# Nanobody mutations at an interface with diaminopimelate epimerase

The target is diaminopimelate epimerase from Cyanophyceae.

Target sequence: MSARLTPRLSFHKYQGLGNDFILVDNRWQSQPCLSPEEAVALCDRRFGVGADGVIFLLPGQEGADFSMRLFNSDGSEAEMCGNGIRCLARFLQDLGIPGRDGAYQIHTLAGRIVPQ

Starting nanobody, numbered sequentially like the target: QVQLQESGGGSVQPGGSLTLSCAASGYTSDNIVFGWFRQAPGKENEGVAAIRTRTGETTYADSVKGRFTISRDNAKDTVYLRMNSLKPEDTAIYYCASWEDVSDGEEFEMYWGQGTQVTVSS

Structure prediction before any mutation:
Amino acid sequence: MSARLTPRLSFHKYQGLGNDFILVDNRWQSQPCLSPEEAVALCDRRFGVGADGVIFLLPGQEGADFSMRLFNSDGSEAEMCGNGIRCLARFLQDLGIPGRDGAYQIHTLAGRIVPQ
Amino acid sequence: QVQLQESGGGSVQPGGSLTLSCAASGYTSDNIVFGWFRQAPGKENEGVAAIRTRTGETTYADSVKGRFTISRDNAKDTVYLRMNSLKPEDTAIYYCASWEDVSDGEEFEMYWGQGTQVTVSS
Repeated sequence: MSARLTPRLSFHKYQGLGNDFILVDNRWQSQPCLSPEEAVALCDRRFGVGADGVIFLLPGQEGADFSMRLFNSDGSEAEMCGNGIRCLARFLQDLGIPGRDGAYQIHTLAGRIVPQ
Repeated sequence: QVQLQESGGGSVQPGGSLTLSCAASGYTSDNIVFGWFRQAPGKENEGVAAIRTRTGETTYADSVKGRFTISRDNAKDTVYLRMNSLKPEDTAIYYCASWEDVSDGEEFEMYWGQGTQVTVSS
């Protein structure tokens, strides 16, 4: 493992409709703060925290308010996940960030998504 | 502030034994999970063993079951990984990690050690 494993990161675990995700406020940089390998370790239900994936709240791009990246528990990257985007919207609300006209404009690898 | 420090790595012949230590300090919860992970060159990070402080429950990867034992001392300041019957495929950097099990939506922190090298040469 590279020296990019940090000794301290803050995470939040959310559950929705049969899925659970680990969310990280990653708004101060455009790249996920964990590698896919680190996400696999964190998501491992036997040896780690346990989750279906890690969702990174990233700065917006292409006119969106925010961006989302999602590493699945197997290390693959998902382009979008409906339950994941709902967890992200809840996370934004918990962070006290109001939606623009009641919605969030989120850039994803699958395109622009507007959760409420 | 939680601090984790691994020690006990080294070189050993196949069939040999090593015990890794993870000195842990600074945690304030009794609901901590300690895990050992390893990464071999060019391979993915994999979980090896975990122990839950509240229940004492232990978990092992299939590849090490029966050969490795995770334990924690009575003072709860050190976690051990006793590795017996070592094989060349056990060669890796071994990392200690910890995290607090918390309620839905609550913040938690995960800590990683710096890693300790284990080399099993044939």

Every structure and binding effect described here is computed, not measured.

## The middle of CDR3

The first mutant, E106L, is predicted to bind more weakly than the starting nanobody. Neither adopts a reliable pose, so no contact explains the effect of this leucine in CDR3.

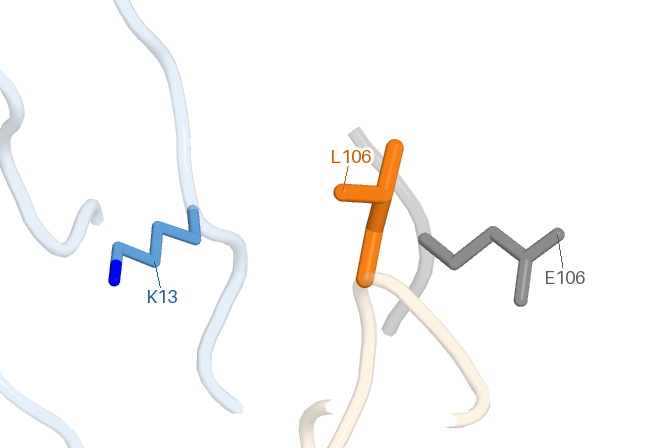
Binder mutation E106L near target K13, with the old side chain gray, the new one orange and target residues blue. Only one of the repeated predictions is pictured each time, with dashes for its possible hydrogen bonds; the text goes by what most predictions agree on, which may be fewer bonds.

D104R+G105S is also predicted to be harmful. It reverses a charge and replaces a flexible glycine, but the binding mode stays uncertain. The starting design remains the incumbent, the best so far.

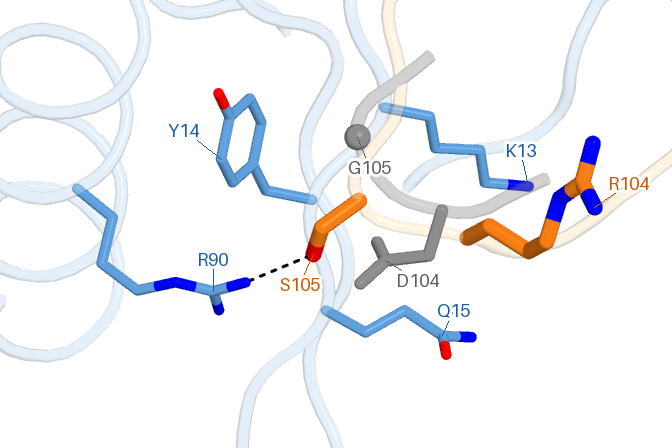
D104R+G105S with target K13, Y14, Q15 and R90.

With W99H+E107R, the modelled interface improves and a defined pose emerges. Binder H99 rests against target G48 and V49, while binder R107 hydrogen-bonds to target S10 and lies against H12. Removing an acidic group may suit a target surface rich in basic residues, although neither mutation can be credited alone. Both are carried forward.

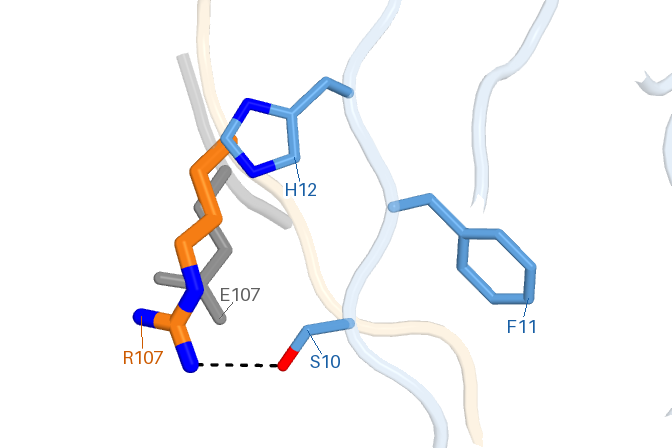
E107R with target S10, F11 and H12.

## Along the length of CDR3

R107V+M110N is predicted to destabilize the complex, and the pose becomes uncertain again. Valine cannot reproduce the arginine's hydrogen bond to target S10. Binder M110 pairs its backbone with target L9 and sets its side chain against F11 and L42, a hydrophobic patch that probably suits asparagine poorly.

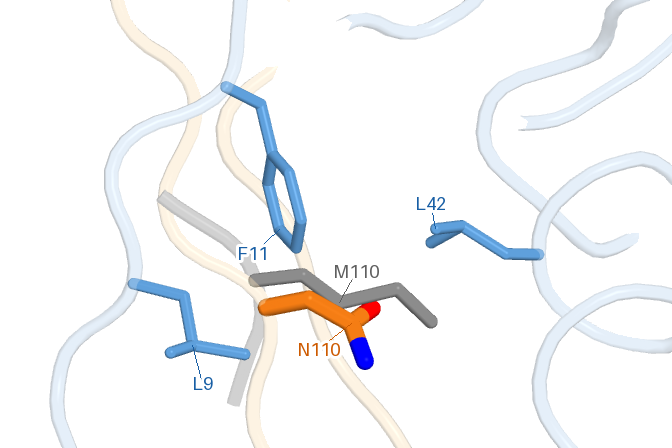
M110N with target L9, F11 and L42.

D104L+R107K+Y111R is predicted to bind more weakly. Binder D104 forms a salt bridge with target R90 and a hydrogen bond to the Q15 backbone, whereas leucine only leans on K13 and Q15. Binder K107 keeps target H12 but loses S10. Binder R111 replaces the tyrosine's packing against target T6 and R8 with a potentially repulsive charge near R8.

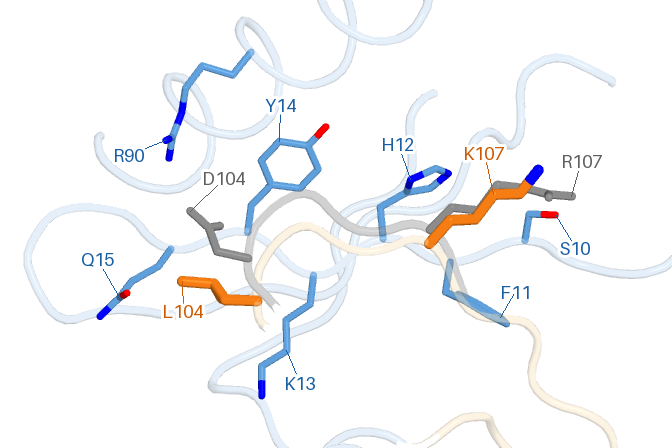
D104L+R107K with target S10 through Q15 and R90.

Under E106P, the modelled interface deteriorates sharply, leaving no dependable pose. The glutamate only grazes target F11, H12 and K13, so the likelier cause is the backbone: proline restricts its shape and removes a hydrogen-bond donor.

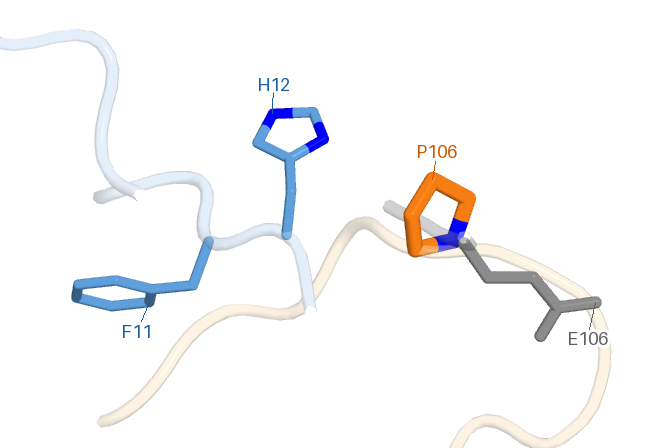
E106P with target F11 and H12.

E109K is predicted to be harmful and likewise unsettles the pose. Binder E109 hydrogen-bonds to target S10. Lysine cannot accept such a bond, and its charge may be unwelcome near target R8.

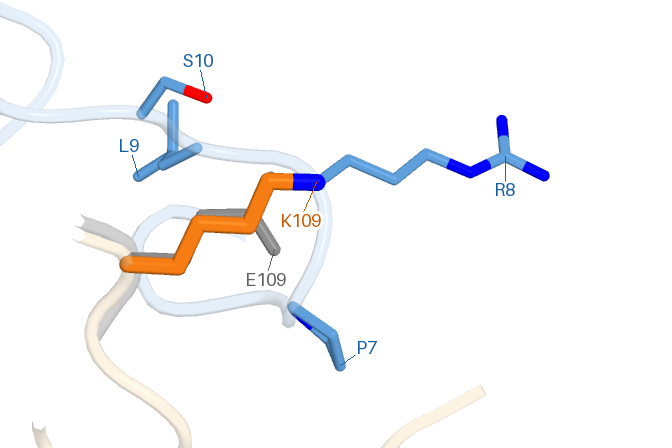
E109K with target P7, R8, L9 and S10.

The D104S mutant is predicted to bind more weakly, with no well-defined placement. Serine is polar, but short and uncharged, so it cannot replace the salt bridge to target R90. This single mutation suggests that the aspartate helps anchor the loop.

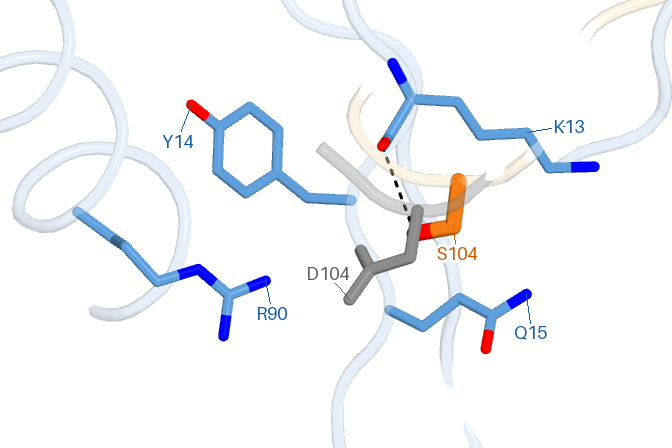
D104S with target K13, Y14, Q15 and R90.

D104P+R107T+Y111W is predicted to destabilize the complex. Binder P104 touches target Q15 but loses the aspartate's polar bonds. Binder T107 hydrogen-bonds to target H12 instead of S10, and binder W111 retains target R8 but not T6. The unchanged binder F108 also loses contact with target H12, so the cost may be spread along the loop.

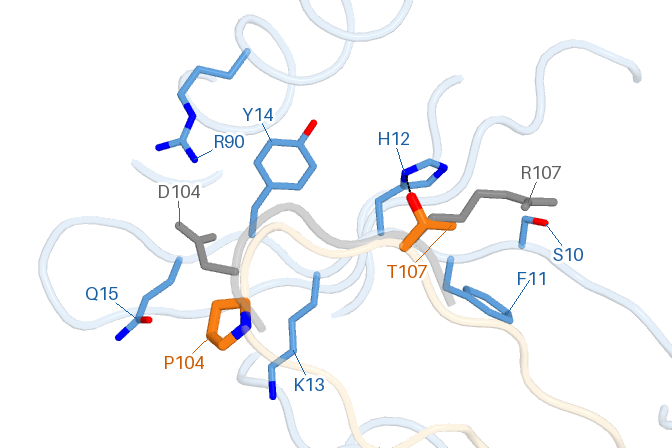
D104P+R107T with target S10 through Q15 and R90.

D104V+G105K+F108L is predicted to be harmless, with no clear gain, and the incumbent stays. Binder V104 gives up the salt bridge, while binder K105 loses the glycine's backbone bond to target K13 and brings positive charge near R90. Binder L108 keeps its backbone bond and packing with target F11 but sheds the phenylalanine's contacts with H12, K13, I22 and V49. These losses do not explain the neutral result; perhaps a smaller residue at 108 compensates.

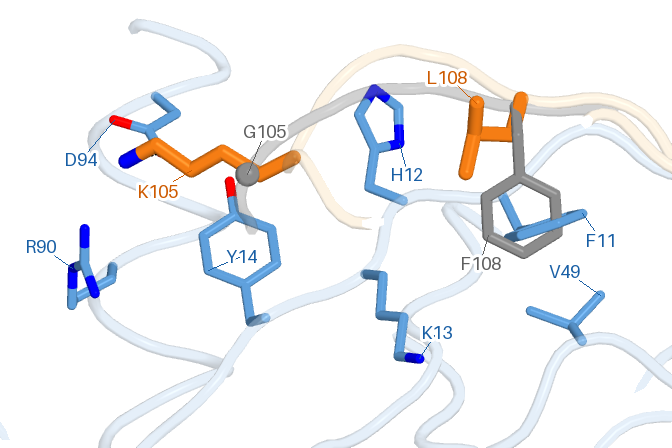
G105K+F108L with target F11 through Y14, V49, R90 and D94.

## CDR1, CDR2 and CDR3

With G35D+A50S+V102I, the modelled interface deteriorates. Binder D35 in CDR1 and S50 in CDR2 both lie against target F47, whose ring probably prefers nonpolar neighbours. Binder I102 gains a contact with target K13, but the framework residue F37 loses its contact with target A41.

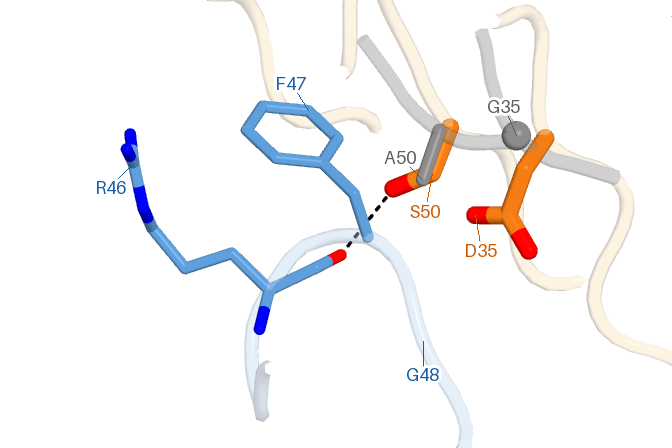
G35D+A50S with target R46, F47 and G48.

F108T is predicted to bind much more tightly and becomes the incumbent. Threonine preserves the backbone bond and packing with target F11 while giving up the ring's other contacts. Meanwhile, binder W112 in the framework comes to rest against target P7 and R8. The phenylalanine may have been too bulky for the loop to lie closely along the target strand, despite touching more of the target.

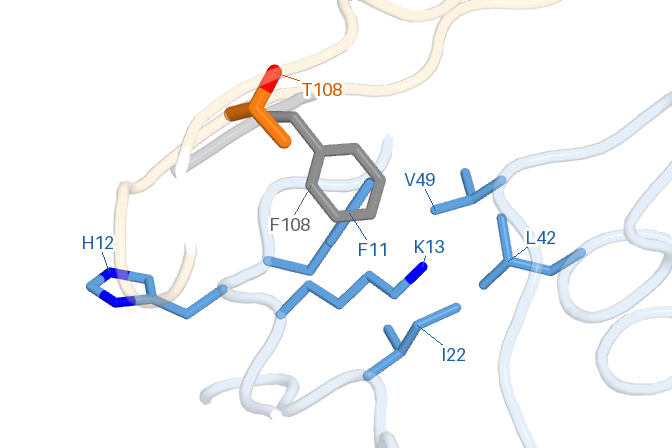
F108T with target F11, H12, K13, I22, L42 and V49.

A50P+E106Y+T108N is predicted to be very harmful, and no trustworthy pose remains. Proline could distort the CDR2 segment facing target F47, tyrosine adds bulk at binder position 106, and asparagine lacks the threonine's methyl group beside target F11. Their effects cannot be separated.

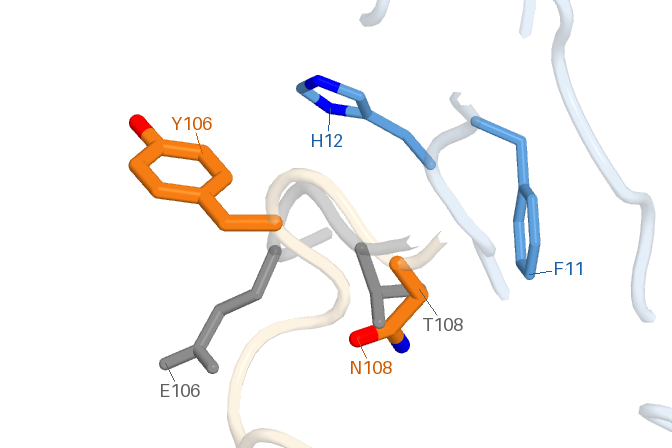
E106Y+T108N, laid onto the incumbent's pose, with target F11 and H12.

A50G+R107H+T108Y is predicted to destabilize the complex severely. Binder G50 only brushes target F47, although binder H107 keeps the arginine's contacts. Binder Y108 retains target F11 and reaches K13, restoring aromatic bulk. Elsewhere, binder T59 leaves target R46, and binder D104 loses its bonds to target Q15 and R90, suggesting that the loops have shifted.

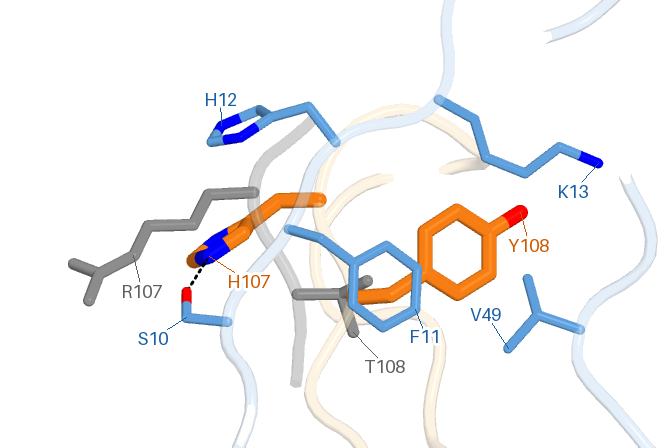
R107H+T108Y with target S10 through K13 and V49.

H99N+E109T+Y111M is predicted to bind far more weakly and has no settled pose. In the incumbent, binder H99 hydrogen-bonds to the backbone of target G48, binder E109 bonds to target S10, and binder Y111 covers target T6 and R8. The replacements remove both rings and the negative charge, any of which could matter.

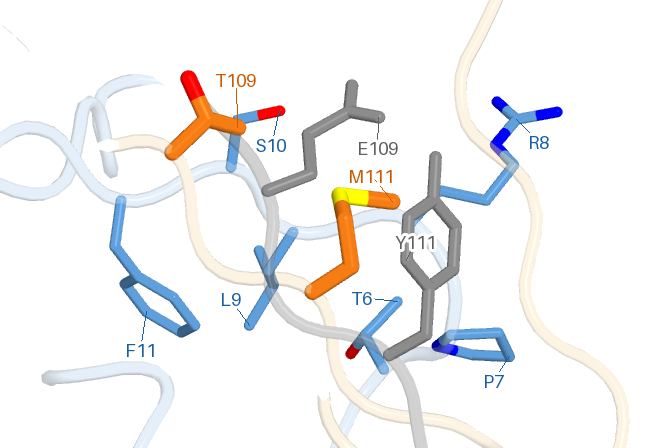
E109T+Y111M with target T6 through F11.

The modelled interface deteriorates greatly with G105S+R107L+Y111F. Binder S105 keeps the glycine's backbone bonds and adds contact with target Y14, but neighbouring binder D104 loses its salt bridge to target R90. Binder L107 trades the hydrogen bond to target S10 for packing against F11, and binder F111 loses target T6. The added packing apparently cannot offset the lost polar interactions.

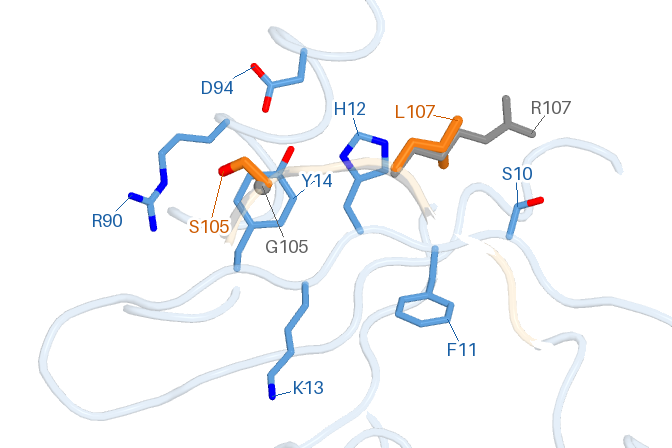
G105S+R107L with target S10 through Y14, R90 and D94.

D104Q+T108P is predicted to be strongly harmful and leaves the binding mode unresolved. Glutamine lacks the charge that pairs with target R90. Proline has no backbone NH, which probably disrupts the pairing of binder position 108 with target F11.

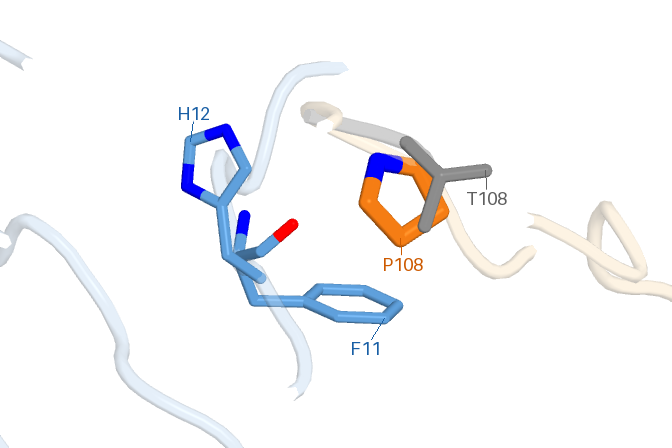
T108P with target F11 and H12.

V33R+S103G+T108S is predicted to stabilize the complex, and all three mutations are retained. Binder V33 in CDR1 has no lasting contact, whereas the longer arginine hydrogen-bonds to the backbone of target R45 and G48. Binder G103 lightly touches target K13, and binder S108 preserves the threonine's contacts with target F11. Binder E106 gains a backbone bond to target K13 as binder G105 loses one to target H12. The arginine is a plausible contributor, but no mutant isolates it.

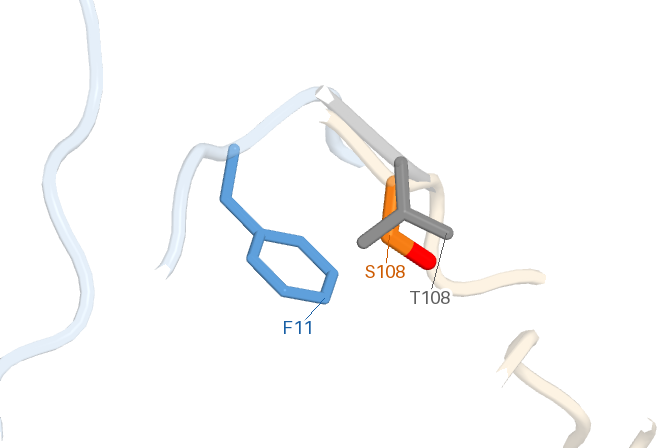
T108S with target F11.

## What the target wants from a binder

The best design is W99H+E107R+F108S+V33R+S103G relative to the start. It has a confidently modelled interface and is predicted to bind far more tightly.

Final sequence: QVQLQESGGGSVQPGGSLTLSCAASGYTSDNIRFGWFRQAPGKENEGVAAIRTRTGETTYADSVKGRFTISRDNAKDTVYLRMNSLKPEDTAIYYCASHEDVGDGERSEMYWGQGTQVTVSS

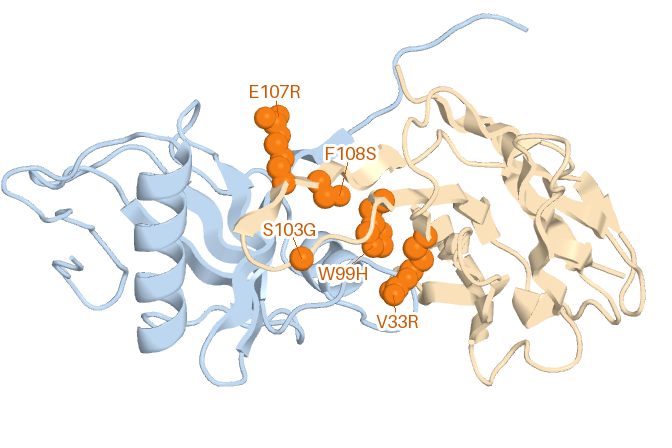
The final complex, with the target pale blue, the binder pale orange and side chains that differ from the start as orange spheres.

The predictions favor an extended CDR3 that pairs backbone to backbone with the target. Binder G105 and E106 bond to target K13, binder S108 to target F11, binder M110 to target L9, and binder W112 to target P7. Position 108 does best with a small threonine or serine, and the change from phenylalanine to threonine is the clearest isolated gain.

Along this segment, the models favor acidic residues facing target arginines: binder D104 with R90, and binder E109 with R8 and S10. They also retain hydrophobic M110 against target L42, aromatic Y111 against target R8, and R107 against target H12, though these preferences rest on combined mutations.

A second patch centres on target F47, which is surrounded by binder F37, A50, T59 and A61. Small, nonpolar alanine appears to suit position 50. Nearby, binder H99 meets target V49, and the long side chain of binder R33 reaches the backbone of target R45 and G48.

The predictions argue against proline in the paired segment, aromatic bulk at 108 and loss of the acids at 104 and 109. Less firmly, they discourage positive charge near target R8 and added polarity against target F47.